The target is rubredoxin from Sutterella.

Target sequence: MPEENSGRFTKGSEIEALLDRLAAERVPPDARMQCKVCWYVYDPAEGCPEENILPGTPFRDLPDEFVCPDCGHPKSAFIPADEDH

Starting binder sequence: SNLSKKEIRRIKREARRLLRIVIRRLRNLIRKKKNGEISFLEFKREMREIHAYLREYKKLAYKLPEKDPELEREKEEIRALFRELDALQ

The two are predicted to dock like this:
């Protein structure tokens, strides 16, 4: 196997990761994102001032070390919010 | 911001009150979930209320000039309670 890197899709788990990335890339920049652990909602219109994140910041632009301010789980725990009002 | 020592103490007291409400509600929610005593709709409503209290807490805590060790301990408890609740899903 000449090359095994994160950018190659040779197994089902790598295919799953690609599909997750494509789904994330379809998310509009103003979409609300919800922590799947505690259900905290990150709203780009509000930002997150306690983490020095200004209003208008899309979730994808948050630093990789961003954590849920309520439960401490990482950025990867967030999914697009299902707004059921 | 130039808050007086009296104002800082008042803010810490109110912030602690809010976190203790959250802790109590999370513990109650975990108990109900373990006992099968709560519907999905009631669970969703209670989670919204918990986050409303946390939002008010964050508004107060943002005003403080430095981290308060007692508040930080209560935040860690809240994180642990959320993890426990998630494990029951």
């Amino acid at each position: 196997m000449p090359e095994e890197n994160s950018g190659r899709f040779t197994k089902g788990s790598e295919i799953e990761a690609l599909l997750d990335r494509l789904a994330a890339e379809r998310v509009p920049p103003d979409a609300r994102m919800q922590c799947k652990v505690c259900w905290y909602v990150y709203d780009p219109a509000e930002g997150c001032p306690e983490e020095n994140i200004l209003p208008g910041t899309p979730f994808r632009d948050l630093p990789d070390e961003f954590v849920c301010p309520d439960c401490g789980h990482p950025k990867s725990a967030f999914i697009p919010a299902d707004e059921d009002h | 911001s130039n808050l007086s020592k009296k104002e800082i103490r008042r803010i810490k007291r109110e912030a602690r009150r809010l976190l203790r409400i959250v802790i109590r509600r999370l513990r109650n929610l975990i108990r109900k979930k373990k006992n099968g005593e709560i519907s999905f709709l009631e669970f969703k409503r209670e989670m919204r209320e918990i986050h409303a209290y946390l939002r008010e807490y964050k508004k107060l805590a943002y005003k403080l000039p430095e981290k308060d060790p007692e508040l930080e301990r209560e935040k860690e408890e809240i994180r642990a309670l959320f993890r426990e609740l998630d494990a029951l899903q």

Every structure and effect reported here is a computed prediction, not a measurement.

## Variant 1: K44R+R48Y

In the starting binder, the first baseline, Lys44 lies against target Trp39 and forms a salt bridge with Asp84, while binder Arg48 grazes target Asp84 and His85. If K44R+R48Y were made, binding would probably be compromised. The variant has no reliable placement on the target, and neither edit can be singled out as the cause.

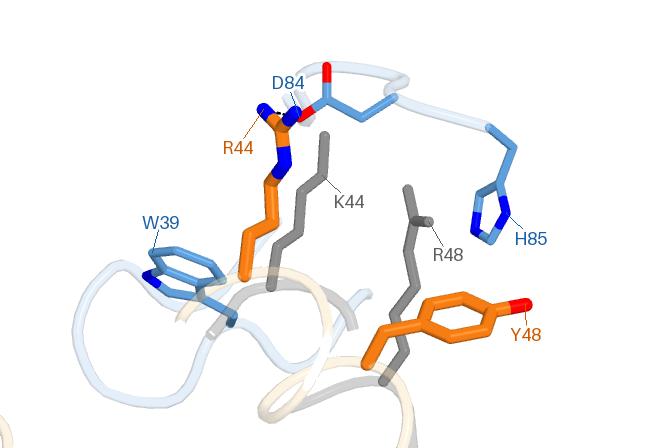
K44R+R48Y near target Trp39, Asp84 and His85, with old side chains gray, new ones orange and target residues blue. The close-ups each come from a single predicted structure, whose polar contacts are dashed; some don't hold up in repeat predictions, and the text doesn't count them.

## Variant 2: R55N

Binder Arg55, in helix 2, makes no consistent target contact. The binder bearing R55N is predicted to stick to the target worse than the baseline. Its position becomes uncertain, which the baseline's contacts do not explain.

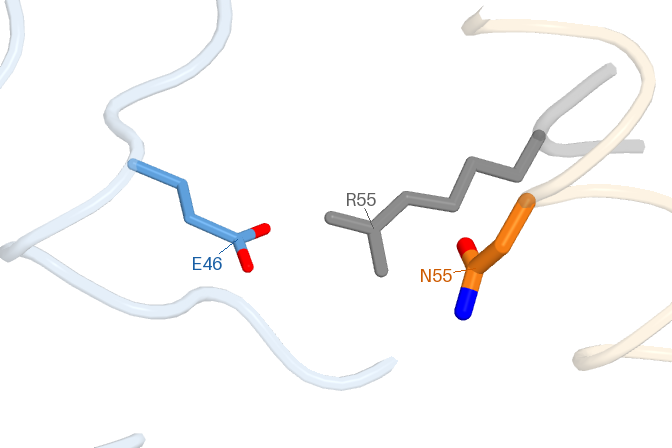
R55N with target Glu46.

## Variant 3: R79E

This edit reverses the charge of binder Arg79, which rests on target Cys71 from helix 3. The R79E variant is expected to bind less tightly than the baseline. No dependable complex emerges, possibly because the new carboxylate is repelled by nearby target Asp70.

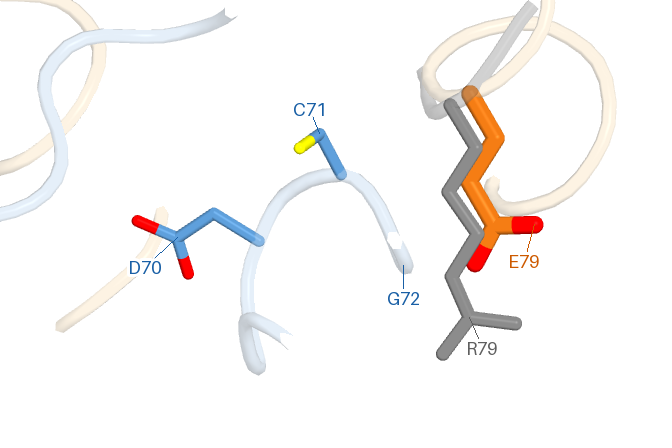
R79E with target Asp70, Cys71 and Gly72.

## Variant 4: L54F+R79F

Binder Leu54 touches target Asp70, and binder Arg79 touches target Cys71. If both became phenylalanine, predicted binding would suffer. The new contacts are unresolved. Losing the positive charge at position 79 would fit both this result and R79E, but crowding at position 54 is also plausible.

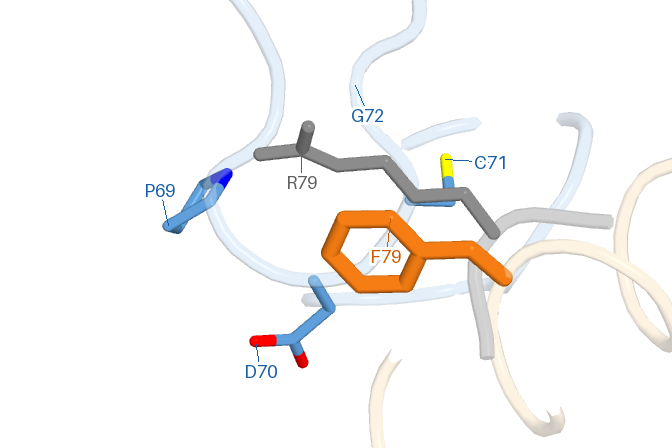
R79F with target Pro69, Asp70, Cys71 and Gly72.

## Variant 5: F43M

Binder Phe43, in helix 2, sits against target Trp39. The binder bearing F43M is predicted to stick far better than the baseline, and becomes the new baseline. Met43 touches the same tryptophan, so the gain may reflect a flexible nonpolar chain fitting the indole better than a rigid ring does.

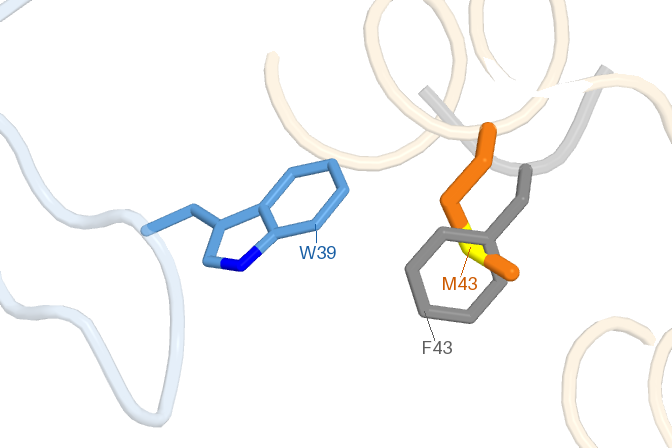
F43M with target Trp39.

## Variant 6: M43R+L54V

Binder Met43 contacts target Trp39, and binder Leu54 contacts target Asp70. The M43R+L54V variant is expected to bind far less tightly than the baseline. It cannot be placed with confidence. Arginine may bring charge into a nonpolar contact, while valine is shorter than leucine and less suited to a helix; either could be responsible.

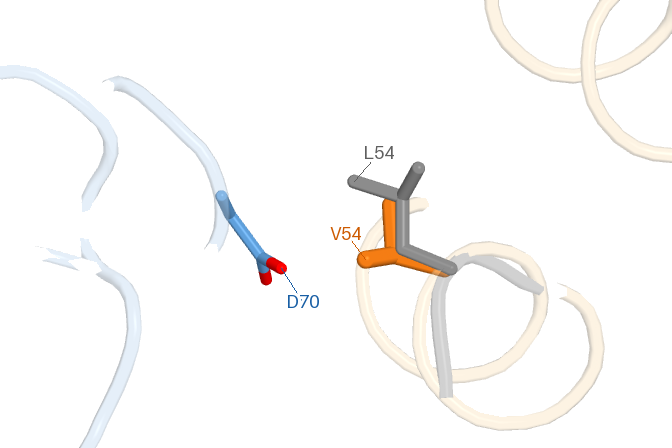
L54V with target Asp70, the variant overlaid on the earlier design's pose.

## Variant 7: F40I

Binder Phe40 also leans on target Trp39. If F40I were made, predicted binding would be essentially untouched, so the baseline keeps Phe40. Ile40 only brushes the tryptophan, which suggests that close contact from this position contributes little.

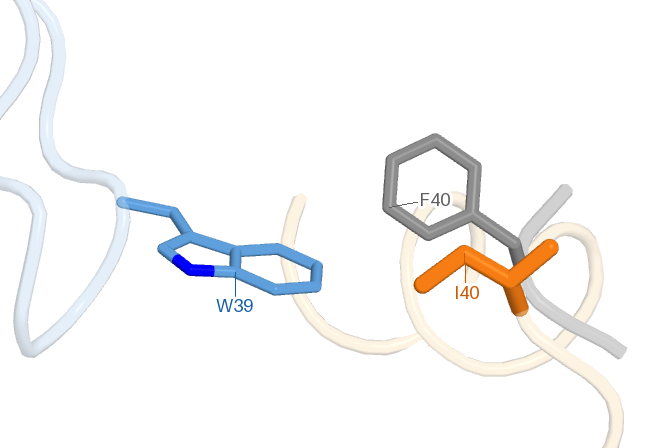
F40I with target Trp39.

## Variant 8: K6A+D86H

Binder Lys6, in helix 1, has no regular target partner, whereas Asp86, in helix 3, touches target Val37. The binder bearing K6A+D86H is predicted to stick better than the baseline, and both edits are carried forward. His86 keeps the Val37 contact and adds a hydrogen bond to the backbone of target Lys36, while Ala6 gains no partner. This makes D86H the likelier contributor, although no variant isolates it.

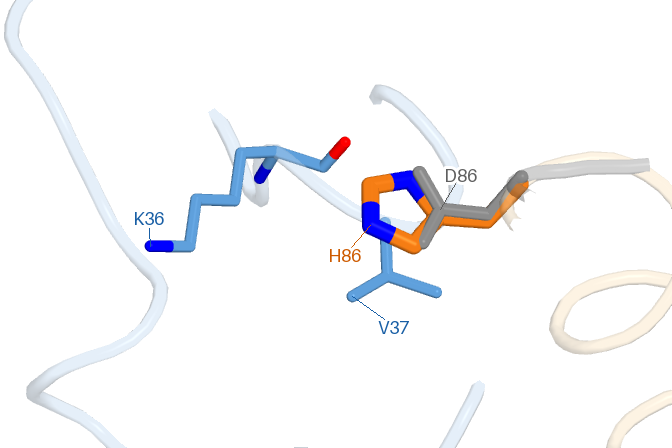
D86H with target Lys36 and Val37.

## Variant 9: E74Q

Binder Glu74, in helix 3, has no persistent contact with the target. The E74Q variant is expected to bind less tightly than the baseline. Gln74 has none either, so the contacts leave this loss unexplained.

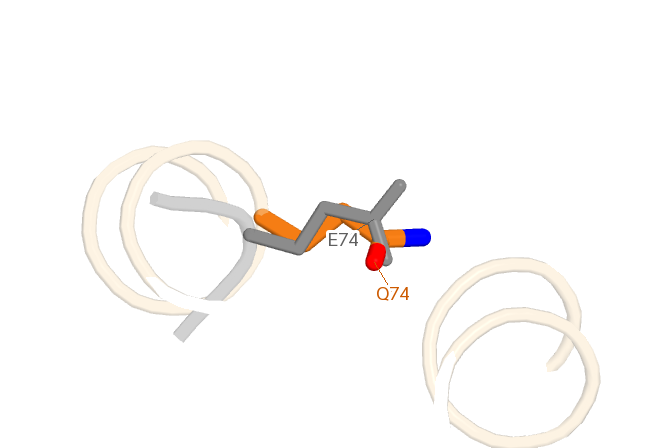
E74Q, with no target residue close enough to draw.

## Variant 10: K58E+F82Y

Binder Lys58 lies along target Glu50 and forms a salt bridge with Asp70, and binder Phe82 covers target Cys38, Asp70 and Cys71. If K58E+F82Y were made, predicted binding would be severely compromised. No trustworthy arrangement remains. Glu58 would face two acidic residues and Tyr82 would need room for a hydroxyl, but this variant cannot separate the two effects.

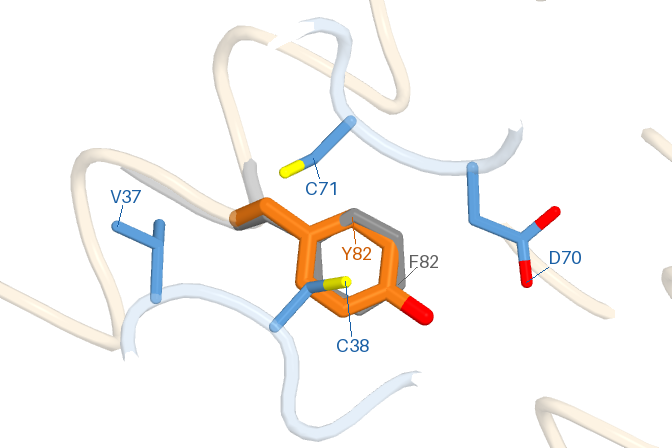
F82Y with target Val37, Cys38, Asp70 and Cys71, the variant overlaid on the earlier design's pose.

## Variant 11: K75N+H86W

Binder Lys75 lacks a stable target contact, while His86 touches target Val37 and hydrogen-bonds to the target's Lys36 backbone. The binder bearing K75N+H86W is predicted to stick worse than the baseline. Trp86 still meets Val37 but loses the hydrogen bond, and Asn75 finds no partner. The lost bond may outweigh a new contact between binder Lys58 and target Pro69, though K75N could also contribute.

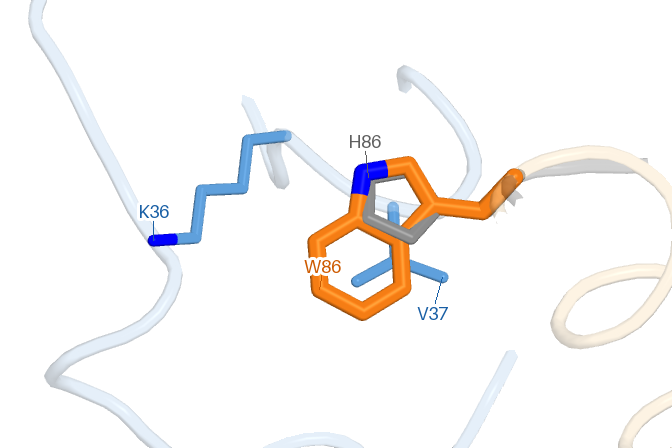
H86W with target Lys36 and Val37.

## Variant 12: F82Y

Here the only edit adds a hydroxyl to binder Phe82, the ring over target Cys38, Asp70 and Cys71. The F82Y variant is expected to bind far less tightly than the baseline. Its placement is unreliable, perhaps because the site cannot fit or satisfy a polar group. This edit suffices for a large loss, leaving the effect of K58E unknown.

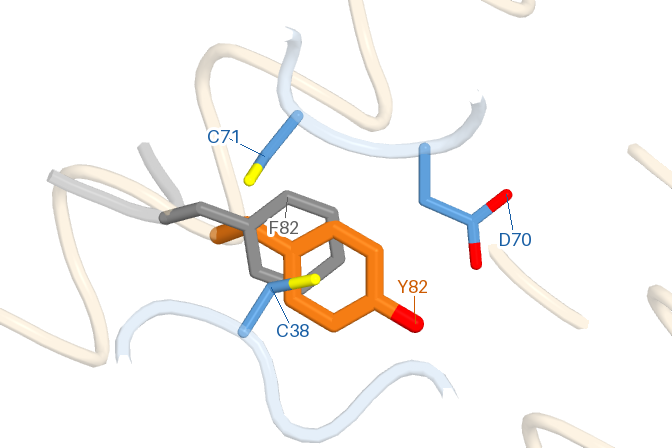
F82Y with target Cys38, Asp70 and Cys71.

## Variant 13: M43Y

This edit puts an aromatic ring back in place of binder Met43, beside target Trp39. If M43Y were made, predicted binding would fall sharply. The complex is too uncertain to assign contacts. Both phenylalanine and tyrosine fare much worse than methionine here, consistent with a need for a pliable nonpolar side chain.

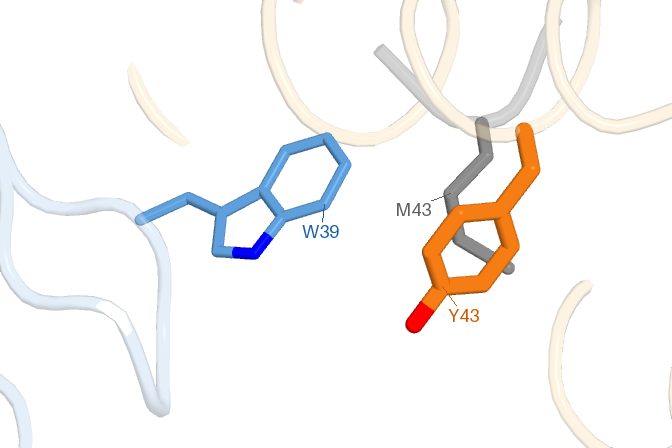
M43Y with target Trp39.

## Variant 14: H51N

Binder His51, in helix 2, nestles among target Cys38, Trp39, Tyr40 and Asp70, hydrogen-bonding to Asp70 and to the backbones of Cys38 and Tyr40. The binder bearing H51N is predicted to stick far worse than the baseline. It has no well-defined position on the target. Asparagine can form hydrogen bonds too, but probably lacks the reach and shape that let the imidazole engage all these partners.

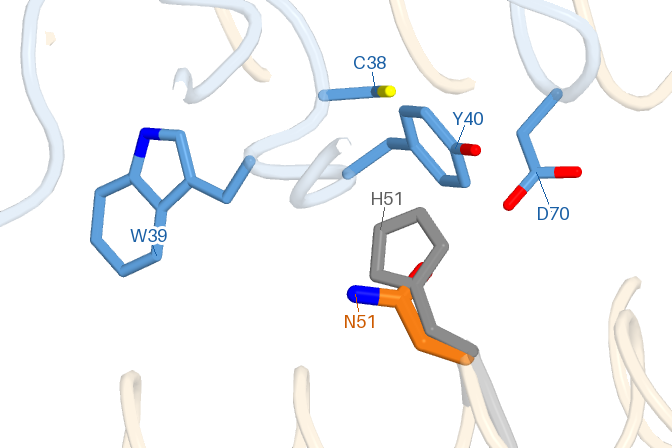
H51N with target Cys38, Trp39, Tyr40 and Asp70, the variant overlaid on the earlier design's pose.

## Variant 15: M47R

Binder Met47 lies across target Cys38 and Trp39. The M47R variant is expected to bind far less tightly than the baseline. No credible bound arrangement is found, plausibly because burying a charge against this nonpolar patch is costly.

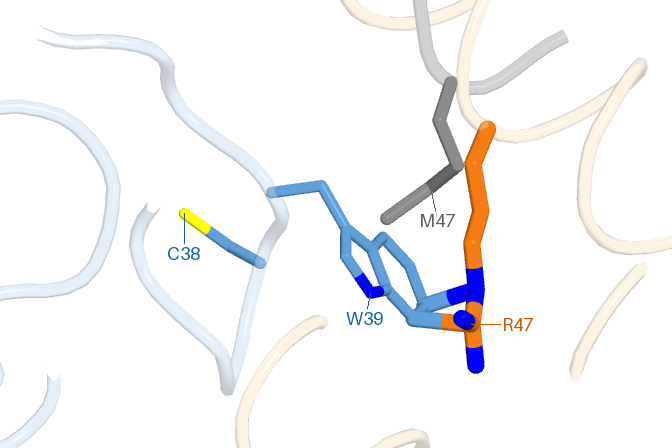
M47R with target Cys38 and Trp39.

## Variant 16: K58R

Binder Lys58 touches target Glu50 and pairs with the charge of target Asp70. If K58R were made, predicted binding would improve, and the edit joins the baseline. Arg58 retains both interactions and also reaches target Pro69, while binder Lys59 gains a contact with Glu50. The broader guanidinium group likely adds contact surface while preserving the salt bridge.

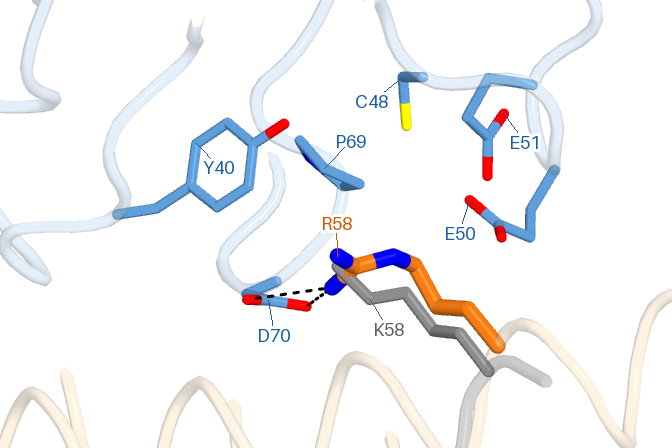
K58R with target Glu50, Pro69, Asp70 and their neighbours.

## Variant 17: R58M

Binder Arg58 contacts target Glu50 and Pro69 and holds the salt bridge to Asp70. The binder bearing R58M is predicted to stick far worse than the baseline. Its contacts cannot be assigned reliably. Methionine is long but neutral, which suggests that this acidic site depends on the positive charge shared by lysine and arginine.

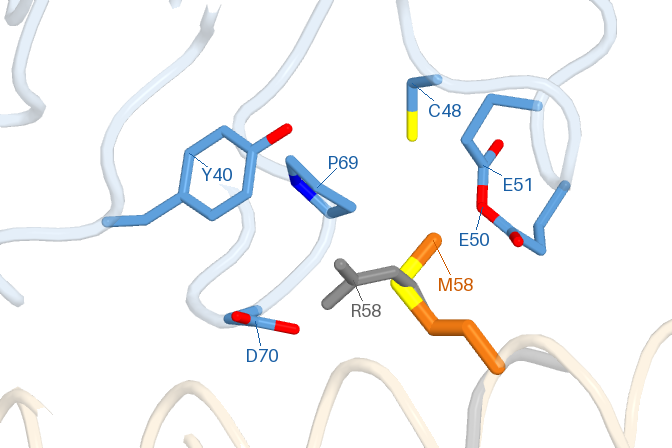
R58M with target Glu50, Pro69, Asp70 and their neighbours, the variant overlaid on the earlier design's pose.

## The final design and the target's preferences

The best design carries K6A+F43M+K58R+D86H. It has a confidently modelled interface and is predicted to bind far better than the starting binder.

Final binder sequence: SNLSKAEIRRIKREARRLLRIVIRRLRNLIRKKKNGEISFLEMKREMREIHAYLREYRKLAYKLPEKDPELEREKEEIRALFRELHALQ

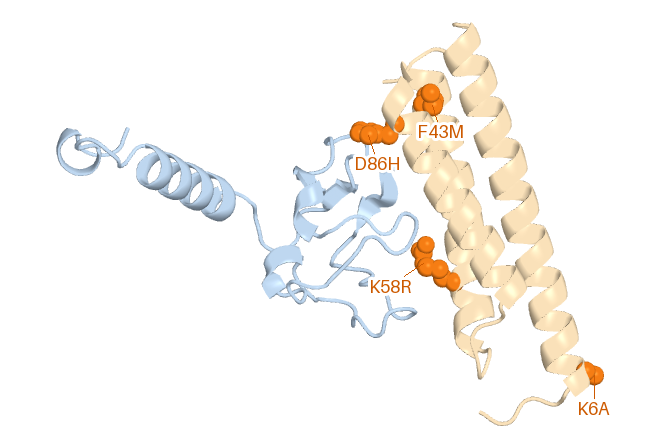
The final complex, with the target pale blue, the binder pale orange and the side chains changed by K6A+F43M+K58R+D86H as orange spheres.

The predictions favor a binder that covers the target's Cys38, Trp39 and Cys71 with nonpolar side chains. Methionine suits binder positions 43 and 47, and phenylalanine suits 82, while position 40 accepts phenylalanine or isoleucine. Histidine is favored at binder position 51, where it links the target backbone and Asp70 through hydrogen bonds.

Near the target's acidic loops, the predictions favor positive charge, especially arginine at binder position 58, facing target Glu50, Pro69 and Asp70. They also favor keeping binder Arg79 and Arg55, the latter forming a salt bridge with target Glu46 in the final model. Support for binder His86 is weaker, since it comes only from paired edits and its backbone hydrogen bond is absent from the final model.

The clearest binder changes to avoid are an aromatic ring at 43, arginine at 47, asparagine at 51, loss of the positive charge at 58 and a hydroxyl on the ring at 82.